Q: The target is MazF, a toxin from the Terrabacteria group.

Target sequence: MVQSGDIVLIRFPQTNLKEGKLRPALVVANSPHGNEDVLLALISSRIYQTVKGFDIIIKTSDDDYIISGLKVDSVIRLGRLVTIESSIINARLGSISQERLKQVRKNLINWLKIE

Starting binder: HPLIDFLVRKLIEAEGDVKRVEFLVNFALRLVERHKKTHPADASALNTMADYLRFYLKQYKKAMAEGDKKNAKIVHKQIVWEFDAILQKIIGNN

Backbone model:
Amino acid sequence: MVQSGDIVLIRFPQTNLKEGKLRPALVVANSPHGNEDVLLALISSRIYQTVKGFDIIIKTSDDDYIISGLKVDSVIRLGRLVTIESSIINARLGSISQERLKQVRKNLINWLKIE
Amino acid sequence: HPLIDFLVRKLIEAEGDVKRVEFLVNFALRLVERHKKTHPADASALNTMADYLRFYLKQYKKAMAEGDKKNAKIVHKQIVWEFDAILQKIIGNN
């Protein structure tokens, strides 16, 4: 069972989702309805995709980088959300620190509450 | 699955023994290569998982060589997770 703050490998749902490469994603939350669904945010190595002031960057120089299990500097794309069944998660890589999870939650809450 | 549980236990017990960890990781990587020959639909996913396992072995060897016990413990757990996940994909649910 995955928990909020976990970093996992999934085949991200997109137009070319057939037998595509696995990608890392952040588990933001489990479904409130008690099913196996999880809310994920895409993680990308393309730092230029960062929405400054919103997305969260994990750098290889960060104190909490090792626990993330990521291979390179990465951005947690908080605007790229998807809900999937947890059964299709291929592997767990690691987790983000509690401090980083607080920032993720803060940024998402601020985004959704603005309107 | 008894075989997966046995192998994962051996990897957990190998913590601190770089040669035994590397042996078990290489064993899993050989199983990946054999599985890909008969199940090409799994190849893309297994290639990614194997890349992470190789990366973690490299990180583990570095942490152990530097005497970084804290990071070695973290990375050993990451190795265990990927090792288990690979074996589950090859043996466990197929």
């Amino acid at each position: 069972m995955v928990q909020s703050g976990d970093i996992v490998l999934i085949r991200f749902p997109q137009t070319n989702l057939k037998e595509g490469k696995l990608r890392p994603a952040l588990v933001v939350a489990n479904s409130p309805h008690g099913n196996e669904d999880v809310l994920l945010a895409l993680i990308s190595s393309r730092i230029y995709q960062t929405v400054k002031g919103f997305d969260i960057i994990i750098k290889t120089s960060d104190d909490d980088y090792i626990i993330s299990g990521l291979k390179v500097d990465s951005v947690i794309r908080l605007g790229r959300l998807v809900t999937i069944e947890s059964s299709i998660i291929n592997a767990r890589l690691g987790s983000i620190s509690q401090e980083r999870l607080k920032q993720v939650r803060k940024n998402l809450i601020n985004w959704l509450k603005i309107e | 699955h008894p075989l997966i549980d046995f192998l994962v236990r051996k990897l957990i017990e190998a913590e601190g023994d770089v040669k035994r960890v590397e042996f078990l990781v290489n064993f899993a990587l050989r199983l990946v290569e054999r599985h890909k020959k008969t199940h090409p639909a799994d190849a893309s996913a297994l290639n990614t998982m194997a890349d992470y396992l190789r990366f973690y072995l490299k990180q583990y060897k570095k942490a152990m060589a530097e005497g970084d016990k804290k990071n070695a413990k973290i990375v050993h757990k990451q190795i265990v997770w990927e090792f288990d996940a690979i074996l589950q994909k090859i043996i466990g649910n197929n």

A: All structures and binding effects discussed here are model predictions, not experimental findings.

Q: The first design is I74L, in the binder's helix 4, where the isoleucine rests against the target's I66 and I67. What happens?

A: Predicted affinity is far lower, and the binder has no reliable placement. Leucine is the same size but branches farther from the backbone, so shape probably matters here.

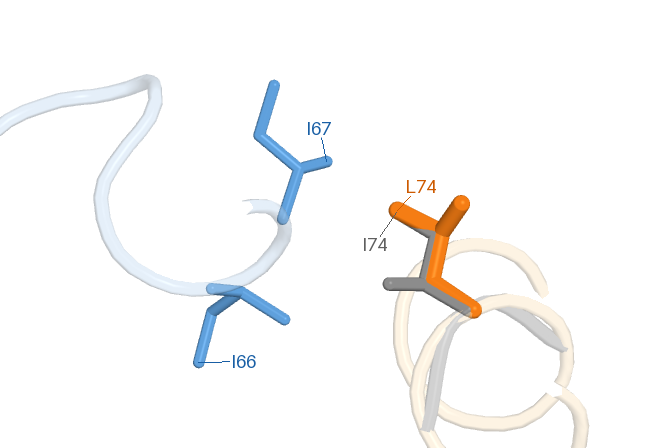
I74L overlaid on the earlier pose beside target I66 and I67, with the old side chain gray, the new one orange and target residues blue. Each close-up shows one of several predicted models, with close polar atoms joined by dashes; a bond that most other predictions lack is treated as absent in the text.

Q: What about E82R, also in helix 4? The glutamate only grazes the target's L9, A91, R92 and L93.

A: This gives much lower predicted affinity and an uncertain binding mode. A long, positive side chain may be unwelcome beside a largely nonpolar patch that also holds the target's R92.

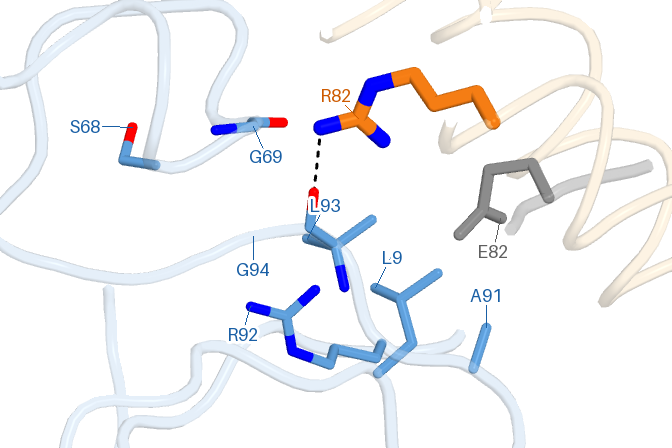
E82R with target L9, A91, R92 and L93 among its surroundings.

Q: Does I74M suit the spot against the target's I66 and I67?

A: Predicted affinity falls far below the start's, with no dependable pose. Flexible, unbranched methionine may not reproduce isoleucine's compact fit.

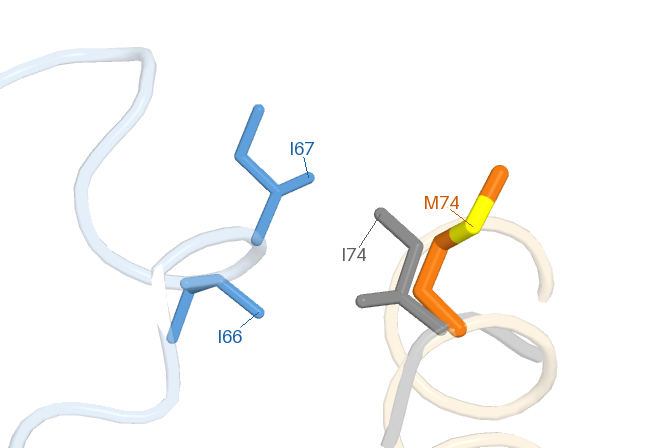
I74M overlaid on the earlier pose, beside target I66 and I67.

Q: In helix 3, the binder's F55 lies against the target's K71. How does F55L fare?

A: It is far lower in predicted affinity, and its position on the target is unclear. Leucine stays hydrophobic but lacks the flat ring that likely supports the lysine's side chain.

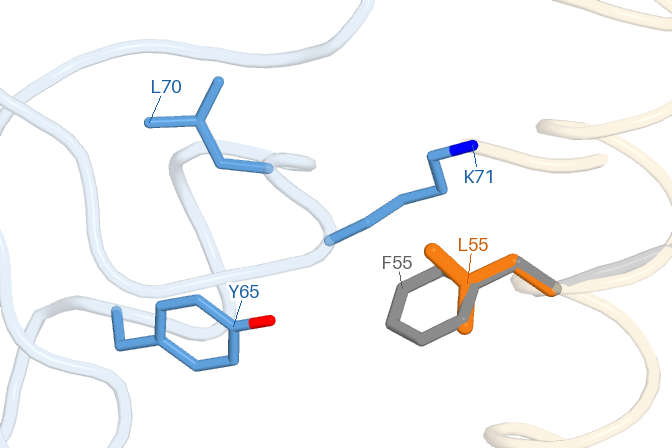
F55L overlaid on the earlier pose, near target Y65, L70 and K71.

Q: The binder's Y56 touches the target's G69 and hydrogen-bonds to its backbone. What does Y56F do?

A: Predicted affinity is higher, making this the best design so far. The ring gives up the hydrogen bond but now meets both G69 and L93 of the target. The binder's F55 also reaches target L70, and its Q78 adds hydrogen bonds to the backbone of target I67 and L93. Removing the hydroxyl may let the helices settle more snugly.

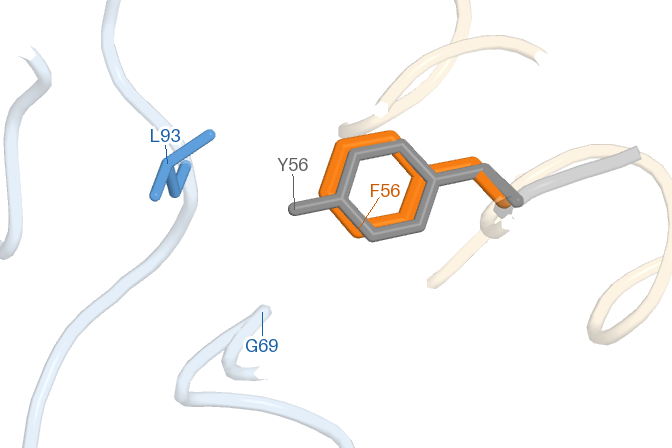
Y56F beside target G69 and L93.

Q: With F56 carried forward, what does I74Y do at the contact with target I66 and I67?

A: The result is far lower predicted affinity, without a trustworthy pose. Tyrosine may be too bulky. Taken with leucine and methionine, it suggests a need for isoleucine's particular shape.

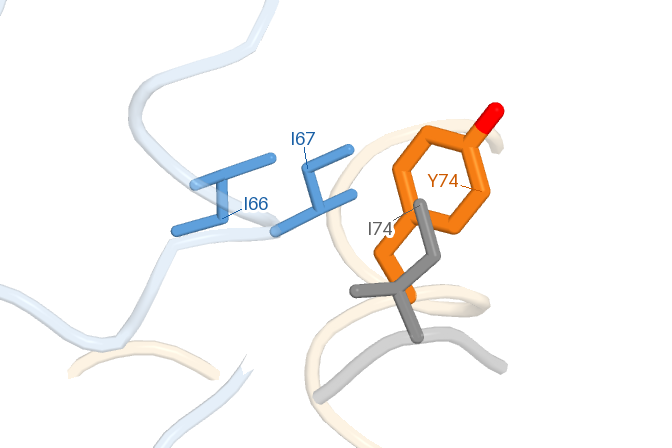
I74Y beside target I66 and I67.

Q: And A72S, in helix 4, where the alanine has no consistent contact with the target?

A: Predicted affinity is about the same. Serine makes no lasting contact either, so its hydroxyl probably has little to offer. Alanine stays.

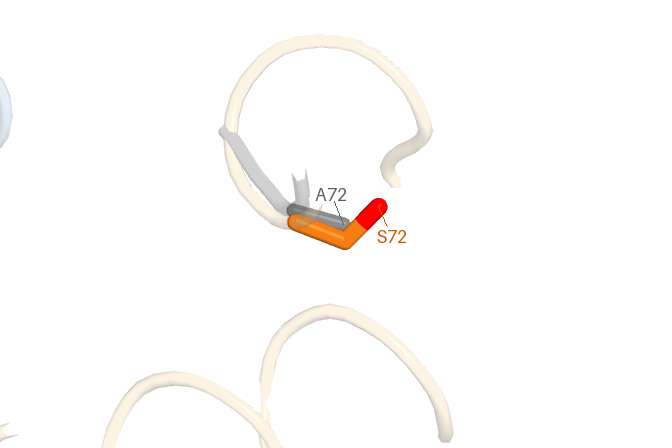
A72S, with no target residue near enough to show.

Q: The binder's D51, in helix 3, just brushes the target's K71. What about D51S?

A: There is little change in predicted affinity, so aspartate remains. Serine hydrogen-bonds to K71, but that may merely offset the lost attraction between opposite charges.

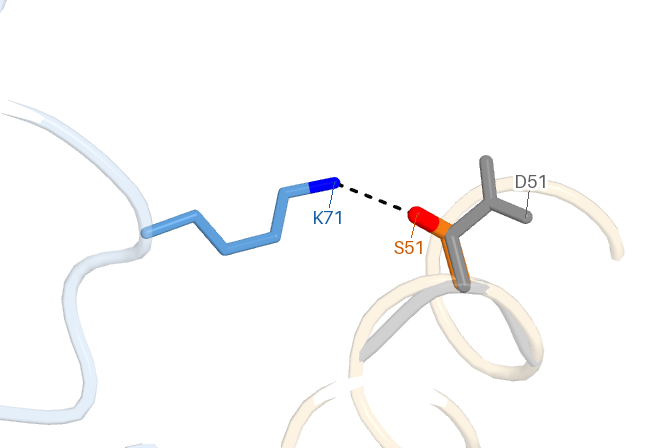
D51S beside target K71.

Q: How does E82D alter the glutamate's light contact with target L9, A91, R92 and L93?

A: Predicted affinity comes out lower. Aspartate only skims A91. It keeps the charge while offering less nonpolar surface, and it is a poorer helix former; either could contribute.

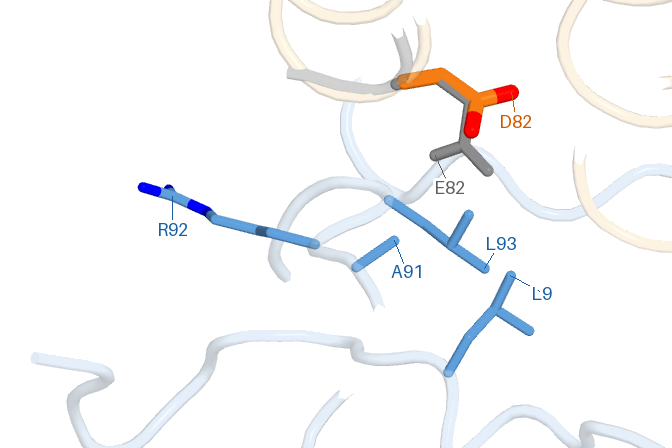
E82D near target L9, A91, R92 and L93.

Q: The binder's F55 now lies against both L70 and K71 of the target. What comes of F55M?

A: Much lower predicted affinity. Methionine keeps the K71 contact but loses L70. As with leucine, a nonpolar chain seems a poor substitute for a flat ring.

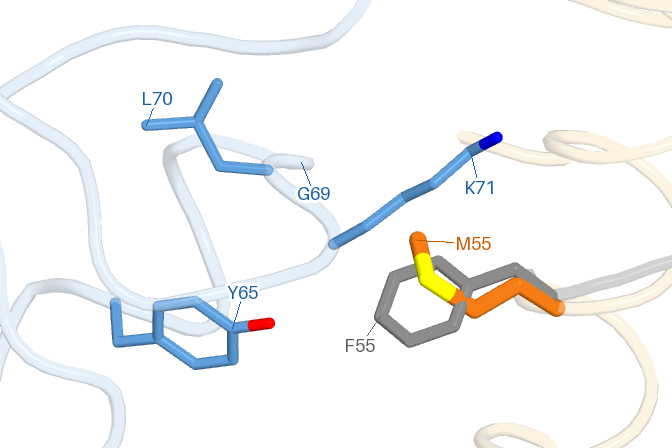
F55M near target Y65, G69, L70 and K71.

Q: Next is F56W, where the phenylalanine sits against the target's G69 and L93. How does that turn out?

A: Predicted affinity is far lower, and no convincing pose emerges. The larger ring system probably overfills a space where even tyrosine does less well than phenylalanine.

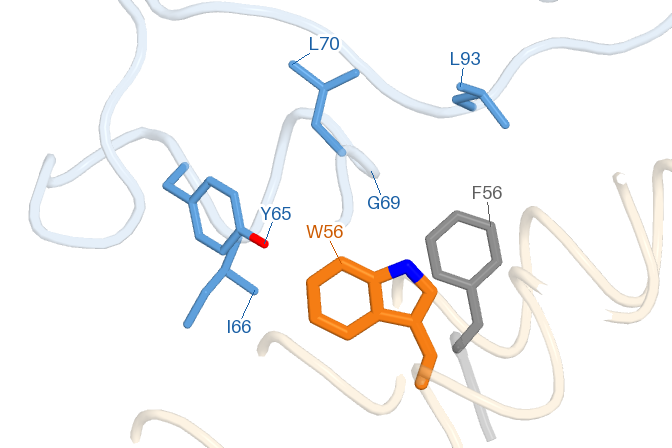
F56W among target Y65, I66, G69, L70 and L93.

Q: The binder's V32, in helix 2, makes no regular contact with the target. Does V32I matter?

A: Predicted affinity is essentially unchanged, and valine is kept. Isoleucine also stays clear of the target, which likely explains the indifference.

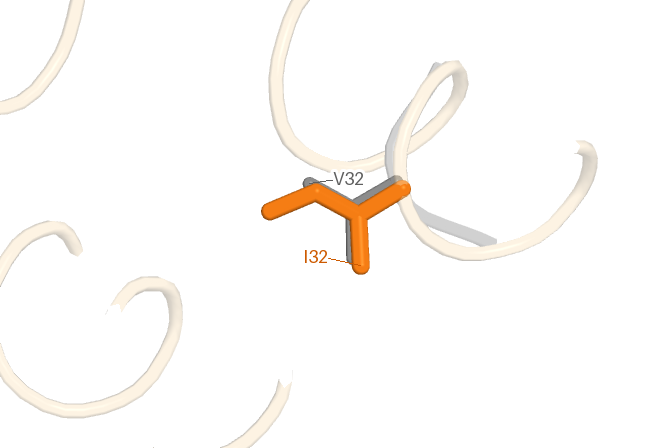
V32I, with no target residue close enough to draw.

Q: What does E82M do where the glutamate lightly touches target L9, A91, R92 and L93?

A: It brings higher predicted affinity and becomes the best design so far. Methionine makes solid contact with A91. An uncharged, helix-friendly chain plausibly suits this mostly nonpolar patch better than glutamate, aspartate or arginine.

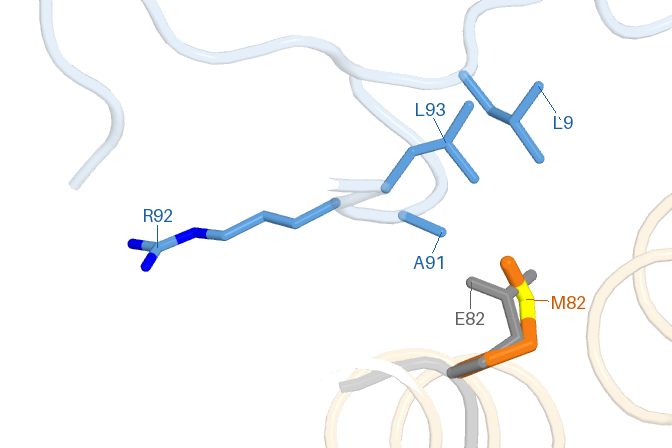
E82M near target L9, A91, R92 and L93.

Q: Building on F56 and M82, what about A45T in helix 3? The alanine touches the target's L22 and shares a backbone-to-backbone hydrogen bond with its G20.

A: Predicted affinity holds about level, so alanine stays. Threonine keeps the L22 contact and hydrogen-bonds to target R11. However, the G20 bond disappears and the binder's M49 loses L22, so gains and losses may cancel.

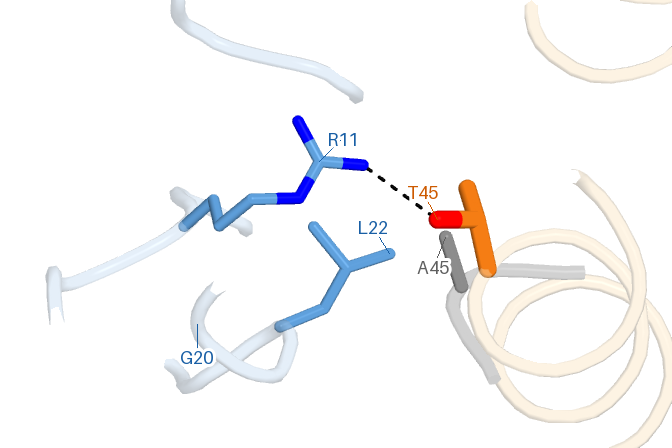
A45T near target R11, G20 and L22.

Q: How does F55H behave in phenylalanine's place against target L70 and K71?

A: Predicted affinity is about equal, and F55 is retained. Histidine lies against K71 and hydrogen-bonds to the L70 backbone. Unlike leucine and methionine, it preserves a flat aromatic ring, which appears to be the useful feature.

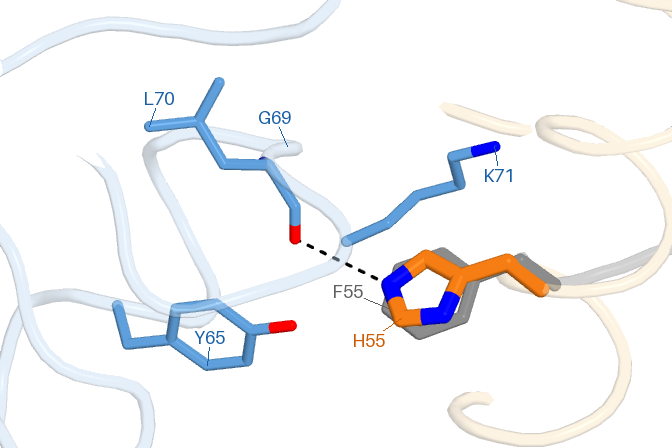
F55H near target Y65, G69, L70 and K71.

Q: And A45L, replacing the alanine that touches target L22 and bonds to the G20 backbone?

A: Predicted affinity hardly moves, so the mutation is not kept. Leucine contacts L22, but the G20 bond and the binder's M49 contact with L22 are lost. As with threonine, the larger side chain seems to trade contacts without a net gain.

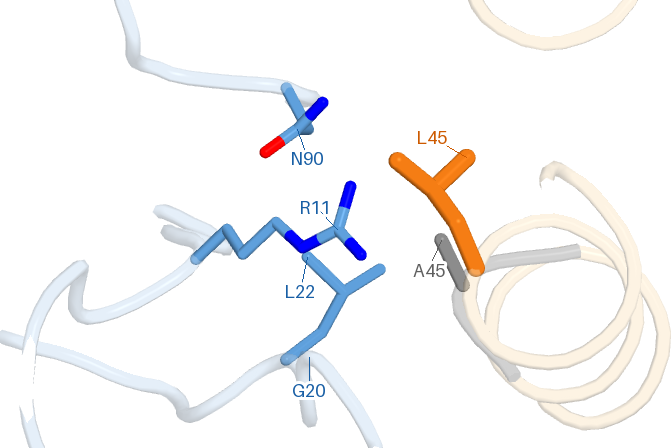
A45L near target R11, G20, L22 and N90.

Q: What happens with F56E, where the ring meets the target's G69 and L93?

A: Here predicted affinity is lower. Glutamate makes only faint contact with L93, and the binder's Q78 loses its hydrogen bond to that residue's backbone. A charged chain likely cannot replace the ring's nonpolar fit.

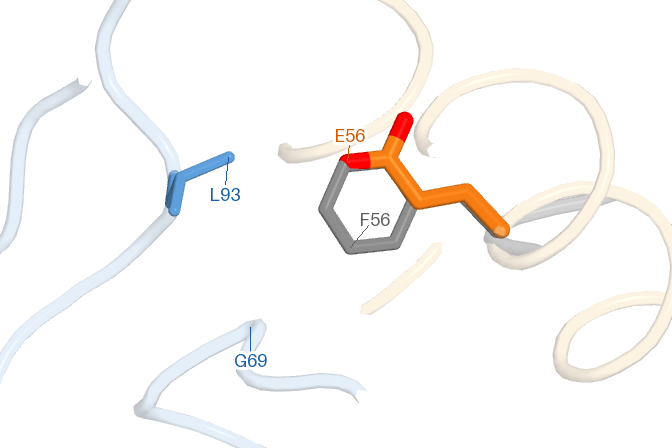
F56E beside target G69 and L93.

Q: Which design is best overall?

A: The one combining Y56F and E82M. Its predicted affinity is far higher than the start's, and its interface is modelled with confidence.

Final binder: HPLIDFLVRKLIEAEGDVKRVEFLVNFALRLVERHKKTHPADASALNTMADYLRFFLKQYKKAMAEGDKKNAKIVHKQIVWMFDAILQKIIGNN

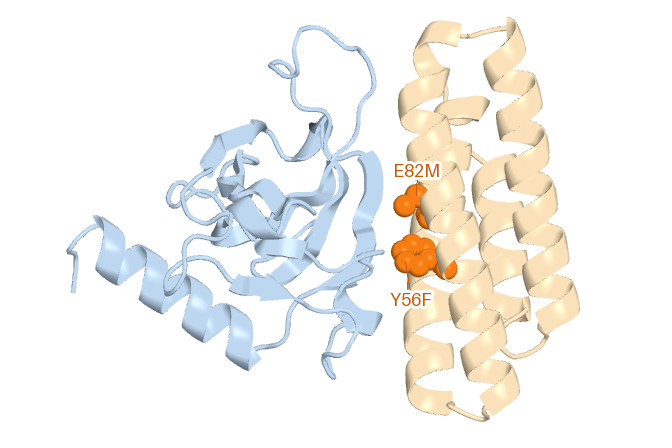
The final complex, with the target pale blue, the binder pale orange and the side chains that differ from the start as orange spheres.

Q: What does this target want from a binder?

A: The predictions favor closely fitted, mostly nonpolar side chains on helices 3 and 4. That means isoleucine at binder position 74 against target I66 and I67, and phenylalanine at 56 against G69 and L93. Position 55 needs a flat ring, phenylalanine or histidine, by target L70 and K71, while 82 does best with methionine against A91.

The binder's Y52 also contacts target L9, K71 and L93, its W81 meets R92 and L93, and its Q78 hydrogen-bonds to the target backbone, though none of these is varied. Positions 32, 45, 51 and 72 tolerate the mutations tried, and a new hydrogen bond alone does not ensure higher predicted affinity.

The predictions argue against leucine, methionine or tyrosine at 74, ringless replacements at 55, extra bulk or a negative charge at 56, and charged residues at 82.